The target is a phosphohydrolase from Micrococcales, or possibly one domain of it: MTGIDLTTWARGPMDELSVEGRIDQVARAQAVAVVAHEGQIDKLGVAYIGHPAAVAARFDPKEQTLEHCAAWLHDVIEDTSVDANLLARAGIHDDVIEVVKLLTRGPDDGDDYYRRIAAHPAARAVKLSDIRHNTDPDRTHLLDAESRERLAAKYRHALHLLGN

The starting nanobody, numbered sequentially along its chain, is: QVQLQESGGGLVQAGGSLRLSCAASGRTSSILAMGWFRQAPGKEREFVAAVNWNGPDTYNADSVKGRFTISRDNAKNTVSLQMNSLKPEDTAVYYCAALVYLPATGRRKRYWGQGTQVTVSS

Modelled complex:
């Protein structure tokens, strides 16, 4: 990520948005997530959109607009055909796109993925909410014991790297 | 924590040229982009041009495309706006702006200069 989208800079940073601008961003993020995840099912056989919604619900859409929008979109680049350029064309603010990109794993990402996230407070907050949802006992008890243990070990390590 | 100081404004006849400069000081290592906005009396502040601080990309508003050129000098922490073929409608206060990354919050903040008057007479 060597430069910013200068057309987005002309609109200003996300913290300068009015209440109306924040409503617009929340609406856009939700709409993009719903369309992008259409027809996707999670490991428990439930519509995938419920996961972004649950992750986003921990963030006040007015006071934590950046985190809320990024939470809705956090798997869109990773799990759908939508990329950062399409997010920008859909009117998603560049600050949100930056967080979504940080939350997106590359093919060879290891521990550095979590270290980059830890260095960005909004991305860290969203990833912690993501992990909390993924480790919710109401969801994980439906997995076999081996899968539950692998998931638990993975997230203990991730939480350590996030400085939790 | 970034301070911006504009210079180079003034009075010029239509068709003439001016060059604006803006010097950044303070915590300049986190600057992501610098640029220019302008505000005519009774109008909203509008974007003029911007440049990425660590790459070659620039972007100009349609109203000034082909007439204004933005450039930067990272060694001097300055951004400049060469304004050619000036028109009376270019009359405005021109503001330098810097977009800065704030690592403590992961957020971006825009800092503004005090502005410099450009007046284009017909």
């Amino acid at each position: 990520m060597t430069g910013i989208d200068l057309t987005t800079w002309a609109r200003g940073p996300m913290d300068e948005l009015s209440v109306e601008g924040r409503i617009d961003q929340v609406a856009r993020a939700q709409a993009v997530a719903v369309v992008a995840h259409e027809g996707q099912i999670d490991k428990l056989g439930v519509a995938y959109i419920g996961h972004p919604a649950a992750v986003a619900a921990r963030f006040d859409p007015k006071e934590q607009t950046l985190e809320h929008c990024a939470a809705w979109l956090h798997d869109v680049i990773e799990d759908t055909s939508v990329d950062a350029n399409l997010l920008a064309r859909a009117g998603i603010h560049d600050d949100v796109i930056e967080v979504v990109k940080l939350l997106t794993r590359g093919p060879d990402d290891g521990d550095d993925y979590y270290r980059r996230i830890a260095a960005h407070p909004a991305a860290r907050a969203v990833k912690l909410s993501d992990i909390r949802h993924n480790t919710d006992p109401d969801r994980t008890h439906l997995l076999d014991a081996e899968s539950r243990e692998r998931l638990a070990a993975k997230y203990r390590h991730a939480l350590h790297l996030l400085g939790n | 924590q970034v301070q911006l100081q504009e210079s180079g404004g003034g009075l010029v006849q239509a068709g003439g040229s001016l060059r604006l400069s803006c010097a950044a000081s303070g915590r300049t290592s986190s600057i992501l982009a610098m640029g220019w906005f302008r505000q005519a009396p009774g109008k909203e502040r509008e974007f003029v041009a911007a440049v990425n601080w660590n790459g070659p990309d620039t972007y100009n508003a349609d109203s000034v495309k082909g007439r204004f050129t933005i450039s930067r000098d990272n060694a001097k922490n300055t951004v400049s706006l060469q304004m050619n073929s000036l028109k009376p409608e270019d009359t405005a206060v021109y503001y330098c702006a810097a977009l800065v990354y704030l690592p403590a919050t992961g957020r971006r903040k825009r800092y503004w200069g005090q502005g410099t008057q450009v007046t284009v007479s017909s």

Every structure and binding outcome described here comes from computation, not from measurement.

Trial 1 makes the swap L99→D in the binder's CDR3, and the modelled interface improves. The leucine simply rests against the target's W9, whereas the aspartate keeps that contact and adds a hydrogen bond. Tryptophan has a ring NH as well as a greasy face, so a well-placed acceptor plausibly suits it. The surroundings adjust too: the binder's R110 bonds to the backbone of W9 and its A33 takes over from A97 against that residue, while its R108 gives up a salt bridge to the target's E98. This design becomes the parent, the best so far and the base for further swaps.

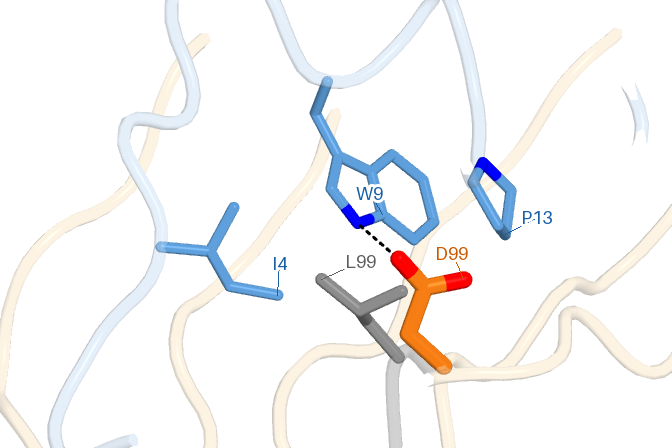
L99→D near the target's I4, W9 and P13, with the old side chain in gray, the new one in orange and target residues in blue. The close-ups each come from a single predicted structure, whose polar contacts are dashed; some don't hold up in repeat predictions, and the text doesn't count them.

Trial 2 combines Y101→F and R108→W, both in CDR3. The design is far inferior by the score, and the prediction cannot place it reliably on the target. In the parent, Y101 only grazes the target's A119, but R108 lies against the target's P13 and forms a salt bridge with D95. Replacing that charge with a bulky neutral ring is the likelier culprit, though the two swaps are not tested separately.

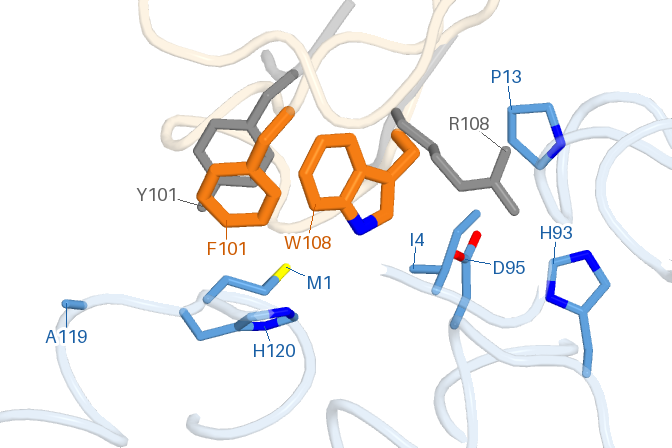
R108→W and Y101→F, shown with target residues including P13, D95 and A119.

With G106→R in CDR3, trial 3 is predicted to bind more weakly than the parent. The glycine uses its backbone to hydrogen-bond to the target's H120. The arginine loses that bond, leaning instead on H120 and P121 and forming a salt bridge with the target's E98. The new contacts look attractive but apparently do not repay the change, and the parent stays.

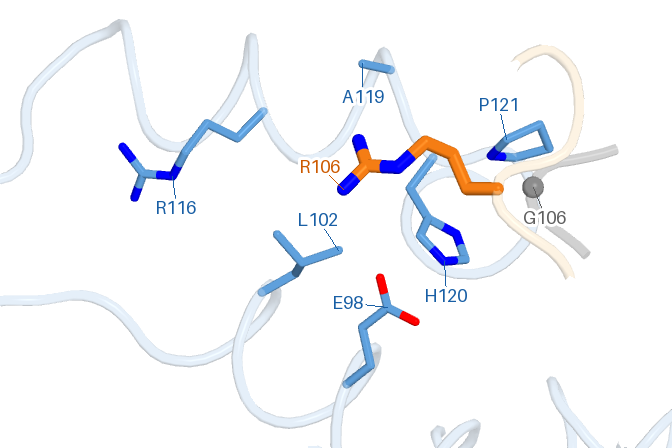
G106→R beside the target's E98, H120 and P121.

Trial 4 tries R107→D, one step along the loop, and the modelled interface deteriorates sharply, leaving no dependable pose. The parent's arginine touches the target's L66 and makes salt bridges with D15 and E67. An aspartate removes those bridges and would put a negative charge beside two others, which probably explains the result.

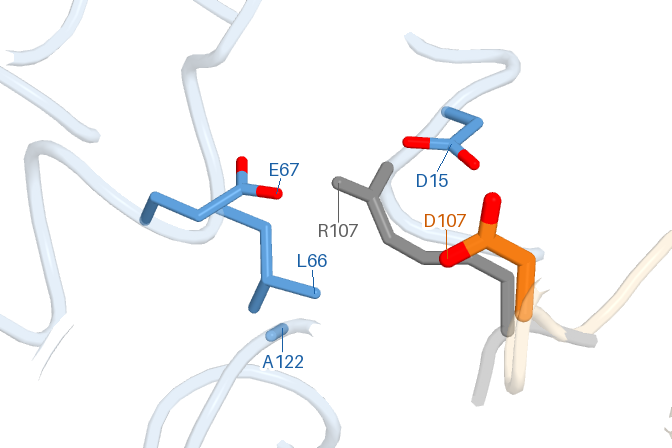
R107→D, laid onto the parent's pose, with the target's D15, L66 and E67.

In trial 5, G106→T leaves the score essentially level. Threonine replaces the glycine's backbone bond to the target's H120 with a hydrogen bond of its own, and it touches H120 and P121. There seems to be room for a small polar side chain here but no reward for it, so the glycine is kept.

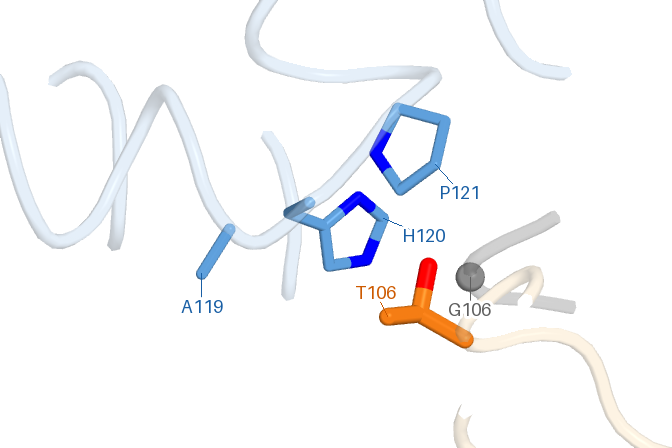
G106→T next to the target's A119, H120 and P121.

Trial 6 swaps D99→N. Predicted binding is much weaker, and no pose can be trusted. Asparagine is nearly the same shape as aspartate, but it is neutral and may be a poorer partner for the NH of the target's W9. That cannot be the whole story, because the starting design docks with a neutral leucine here. The contacts do not account for so large a drop.

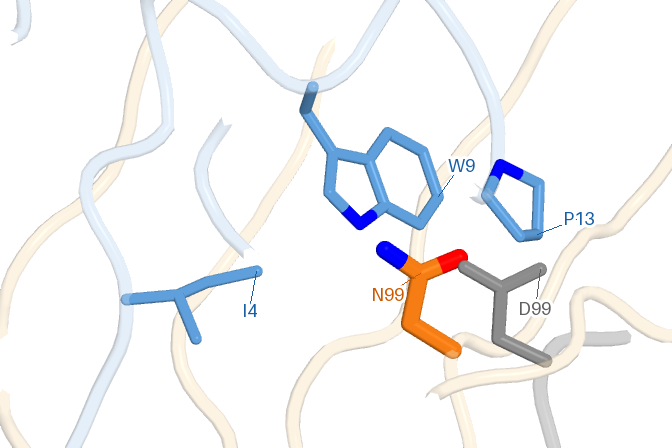
D99→N with the target's I4, W9 and P13.

R107→T, in trial 7, is far inferior by the score and again has no reliable placement. Threonine brings no negative charge toward the target's D15 and E67, but it cannot form salt bridges with them either. Together with trial 4, this suggests that avoiding repulsion is not enough: the site appears to need arginine's reach and positive charge.

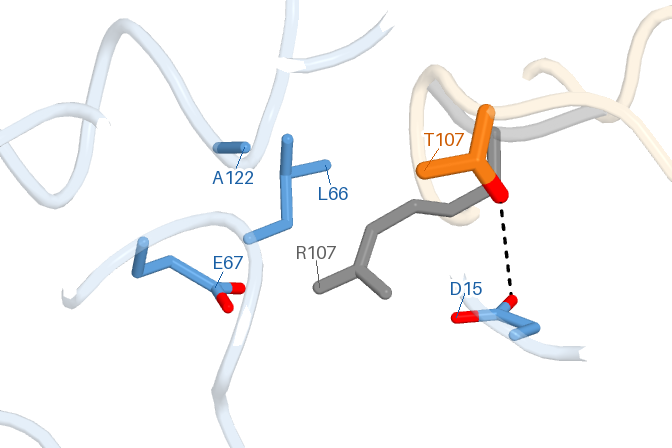
R107→T, shown with the target's D15, L66 and E67.

Trial 8 pairs G35→L in CDR1 with T105→I in CDR3, and the modelled interface deteriorates badly. In the parent, G35 just brushes the target's W9, and T105 is at the fringe of the target's P121 and A122. The variant docks differently, and neither new side chain keeps a consistent contact. A leucine might crowd the space that W9 occupies, but either swap could be responsible.

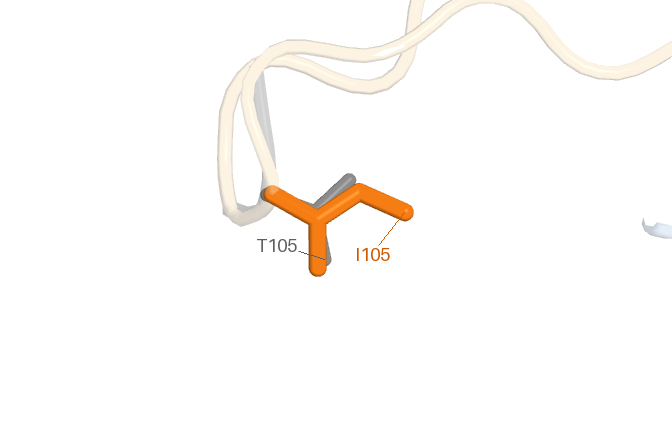
T105→I, with the parent laid onto the new pose and no target residue near enough to draw.

Trial 9 introduces N52→Y in CDR2, and the design is predicted to bind more tightly. The asparagine hydrogen-bonds to the backbone of the target's I4 and touches L6. Tyrosine bonds to the backbone of both residues and lies against both. This loop offers greasy side chains alongside available backbone groups, so a ring tipped with a hydroxyl is a plausible match. Elsewhere, the binder's A97 regains contact with the target's W9, and its R108 picks up a salt bridge to D94. The parent now carries D99 and Y52.

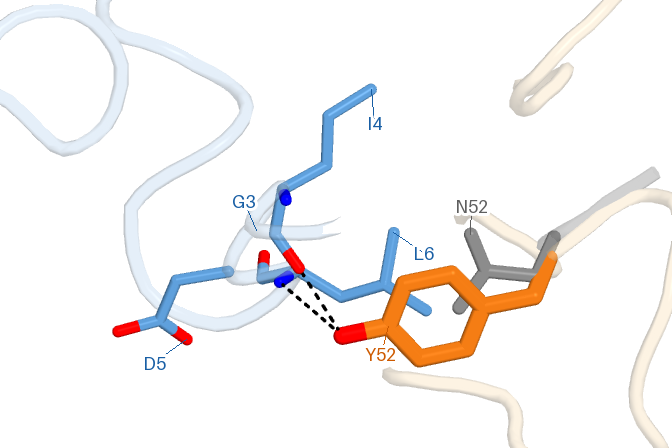
N52→Y along the target's G3, I4, D5 and L6.

Trial 10 makes Y59→G, also in CDR2, and comes out far inferior by the score. The tyrosine covers the target's L6 and T7, while glycine hardly reaches L6. The effect spreads: the binder's L32 and R108 lose touch with the target's I4, and its Y52 loses the bond to L6. The ring at 59 thus seems to help seat this whole stretch of the target.

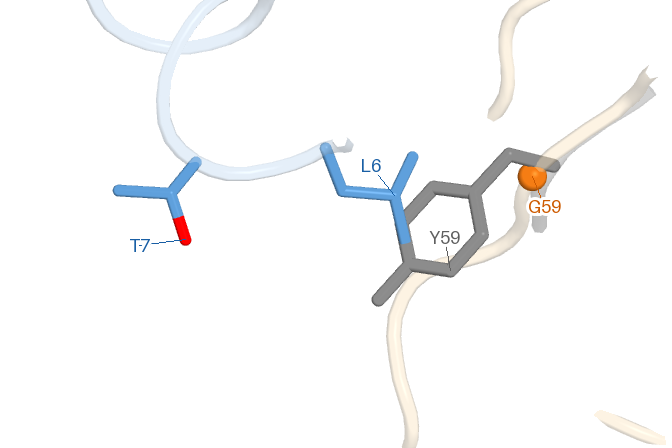
Y59→G opposite the target's L6 and T7.

Trial 11 repeats G106→R on the current parent, and predicted binding is about unchanged. As before, the glycine's backbone bond to the target's H120 gives way to contact with H120 and P121. This time the arginine bonds to the backbone of the target's A119 instead of pairing with E98. Its effect seems to depend on the rest of the binder, and the swap is not adopted here.

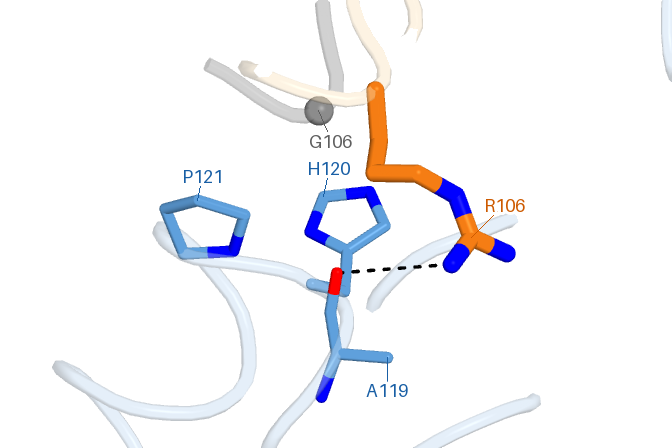
G106→R with the target's A119, H120 and P121.

In trial 12, Y52→N is joined by K109→Y in CDR3. The modelled interface deteriorates greatly, and the binder finds no convincing pose. Going back to asparagine gives up the tyrosine's fuller hold on the target's I4 and L6, but the earlier parent docks with that same asparagine. The only difference from that design is Y109, which points to the second swap as the reason the pose is lost. K109 only skims the target's P13 and E16, so direct contacts say little about why.

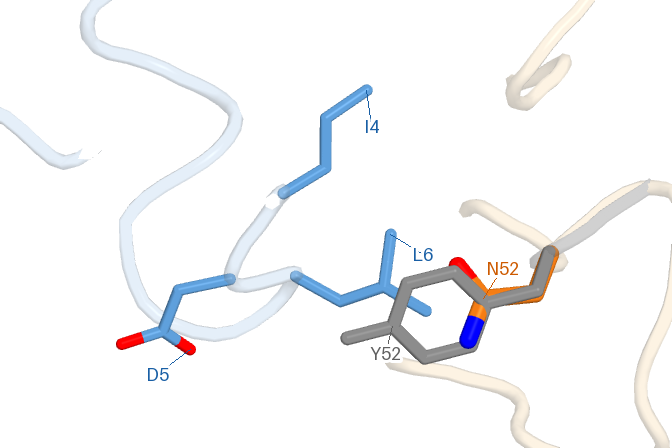
Y52→N, laid onto the parent's pose, with the target's I4, D5 and L6.

Trial 13 tests A33→I in CDR1 together with Y52→V, and it is predicted to bind much more weakly. The isoleucine extends the alanine's contact with the target's W9 to I4 and L6. The valine touches only L6 and has no polar group to bond to the target's backbone. The binder's R108 also trades its salt bridge with the target's D94 for a bond to the backbone of G12. Lost hydrogen bonds at 52 and crowding at 33 are both possible causes, and the trial cannot separate them.

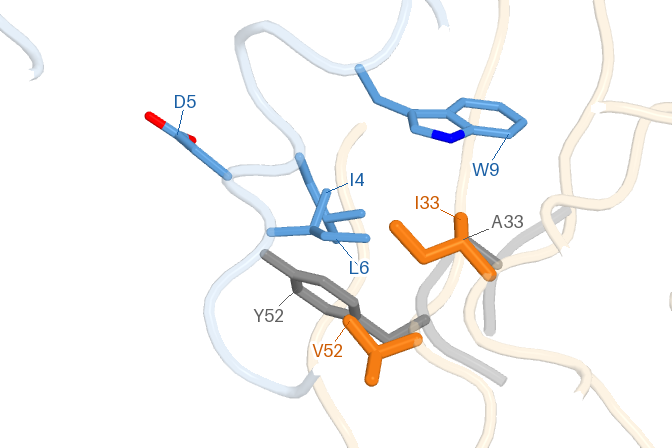
Y52→V and A33→I among the target's I4, D5, L6 and W9.

The CDR3 swap L102→M in trial 14 makes no real difference to the score. Neither side chain holds a lasting contact with the target, so little change is unsurprising. The binder's Y52 does lose its bond to the target's L6, which hints that this particular bond is not decisive. The parent is retained.

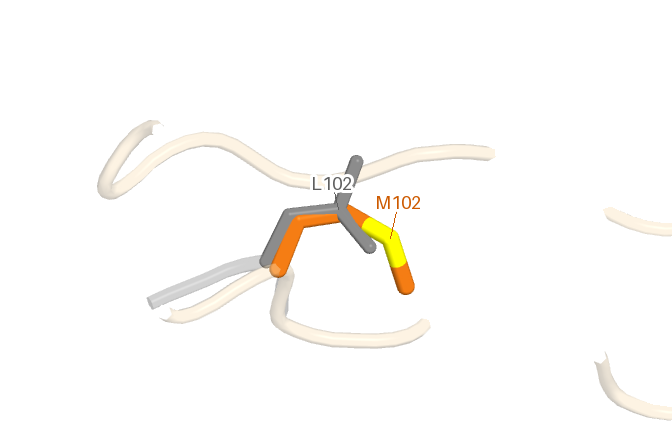
L102→M, with no target residue close enough to be shown.

Trial 15 combines Y101→R with G106→R, and the result is superior by the score. In the parent, Y101 rests on the target's M1. The arginine that replaces it bonds to the backbone of the target's T2 and forms a salt bridge with E98, on the helical stretch that also carries D94 and D95. R106 merely leans on the target's H120, without the glycine's backbone bond. Since G106→R alone is neutral on this parent, the gain probably comes from R101, although the two may cooperate. Both swaps are carried forward.

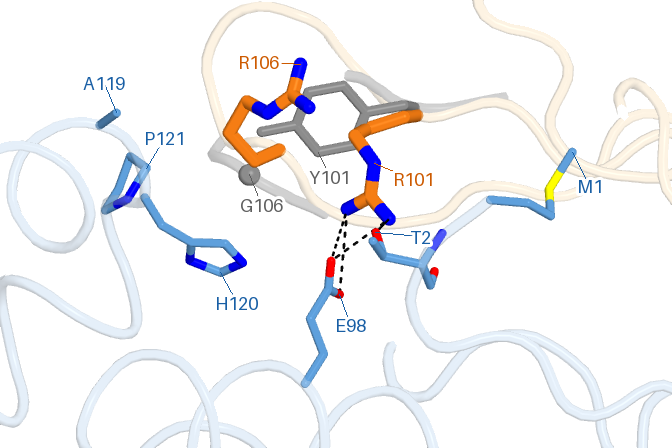
G106→R and Y101→R with target residues including T2, E98 and H120.

Trial 16 makes L32→E in CDR1 and K109→S in CDR3, and the modelled interface deteriorates steeply. The glutamate still touches the target's I4, but it sets a charge against a greasy side chain. The serine gains a hydrogen bond to the target's E16, which the lysine only grazes. Meanwhile, the binder's R108 loses its salt bridge to the target's D94 and its close fit against D95. Both swaps make the binder more negative against an acidic surface, which may matter, but neither can be singled out.

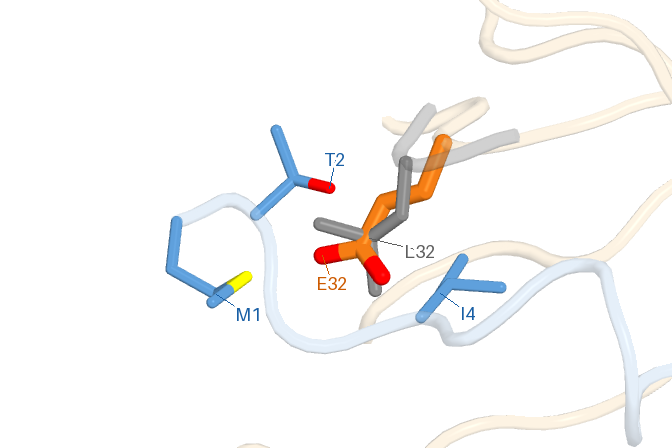
L32→E near the target's M1, T2 and I4.

The best design overall is the one from trial 15, carrying N52→Y, L99→D, Y101→R and G106→R. Its interface is modelled with confidence, and it is predicted to bind much more tightly than the starting nanobody.

Its sequence is: QVQLQESGGGLVQAGGSLRLSCAASGRTSSILAMGWFRQAPGKEREFVAAVYWNGPDTYNADSVKGRFTISRDNAKNTVSLQMNSLKPEDTAVYYCAADVRLPATRRRKRYWGQGTQVTVSS

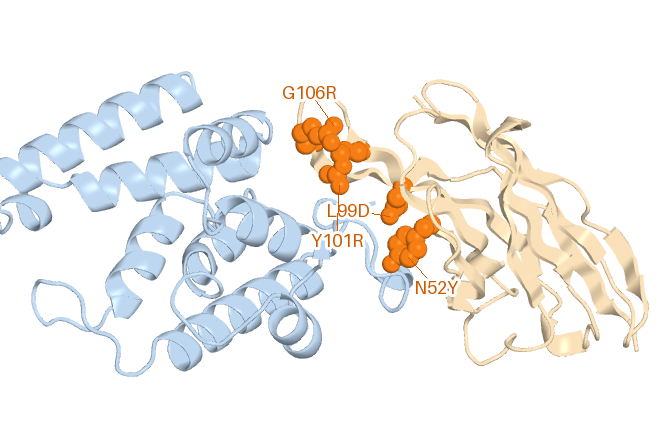
The whole final complex, with the target in pale blue, the binder in pale orange and the side chains that differ from the start as orange spheres.

The predictions favor a binder that encloses the target's W9 and holds the loop just before it. Around the tryptophan, the binder supplies framework aromatics F37 and F47, small alanines at 33, 50 and 97, and hydrogen bonds from D99 and R110. At 99, aspartate is preferred to leucine, and asparagine is no substitute. Along the target's I4, L6 and T7, the models favor tyrosines at binder positions 52 and 59, the first bonding to the backbone and the second providing a broad contact surface.

They also favor arginines in CDR3 facing the target's acidic residues: R107 for D15 and E67, R108 for D94 and D95, and R101 for E98. Binder positions 102 and 106 appear more forgiving, though neither gives a gain when changed alone. The changes to avoid are removing the positive charge at 107 and stripping the ring from 59. On the less certain evidence of paired swaps, it also looks best to keep R108 and K109, to leave 33 and 35 small, and to keep a greasy residue at 32.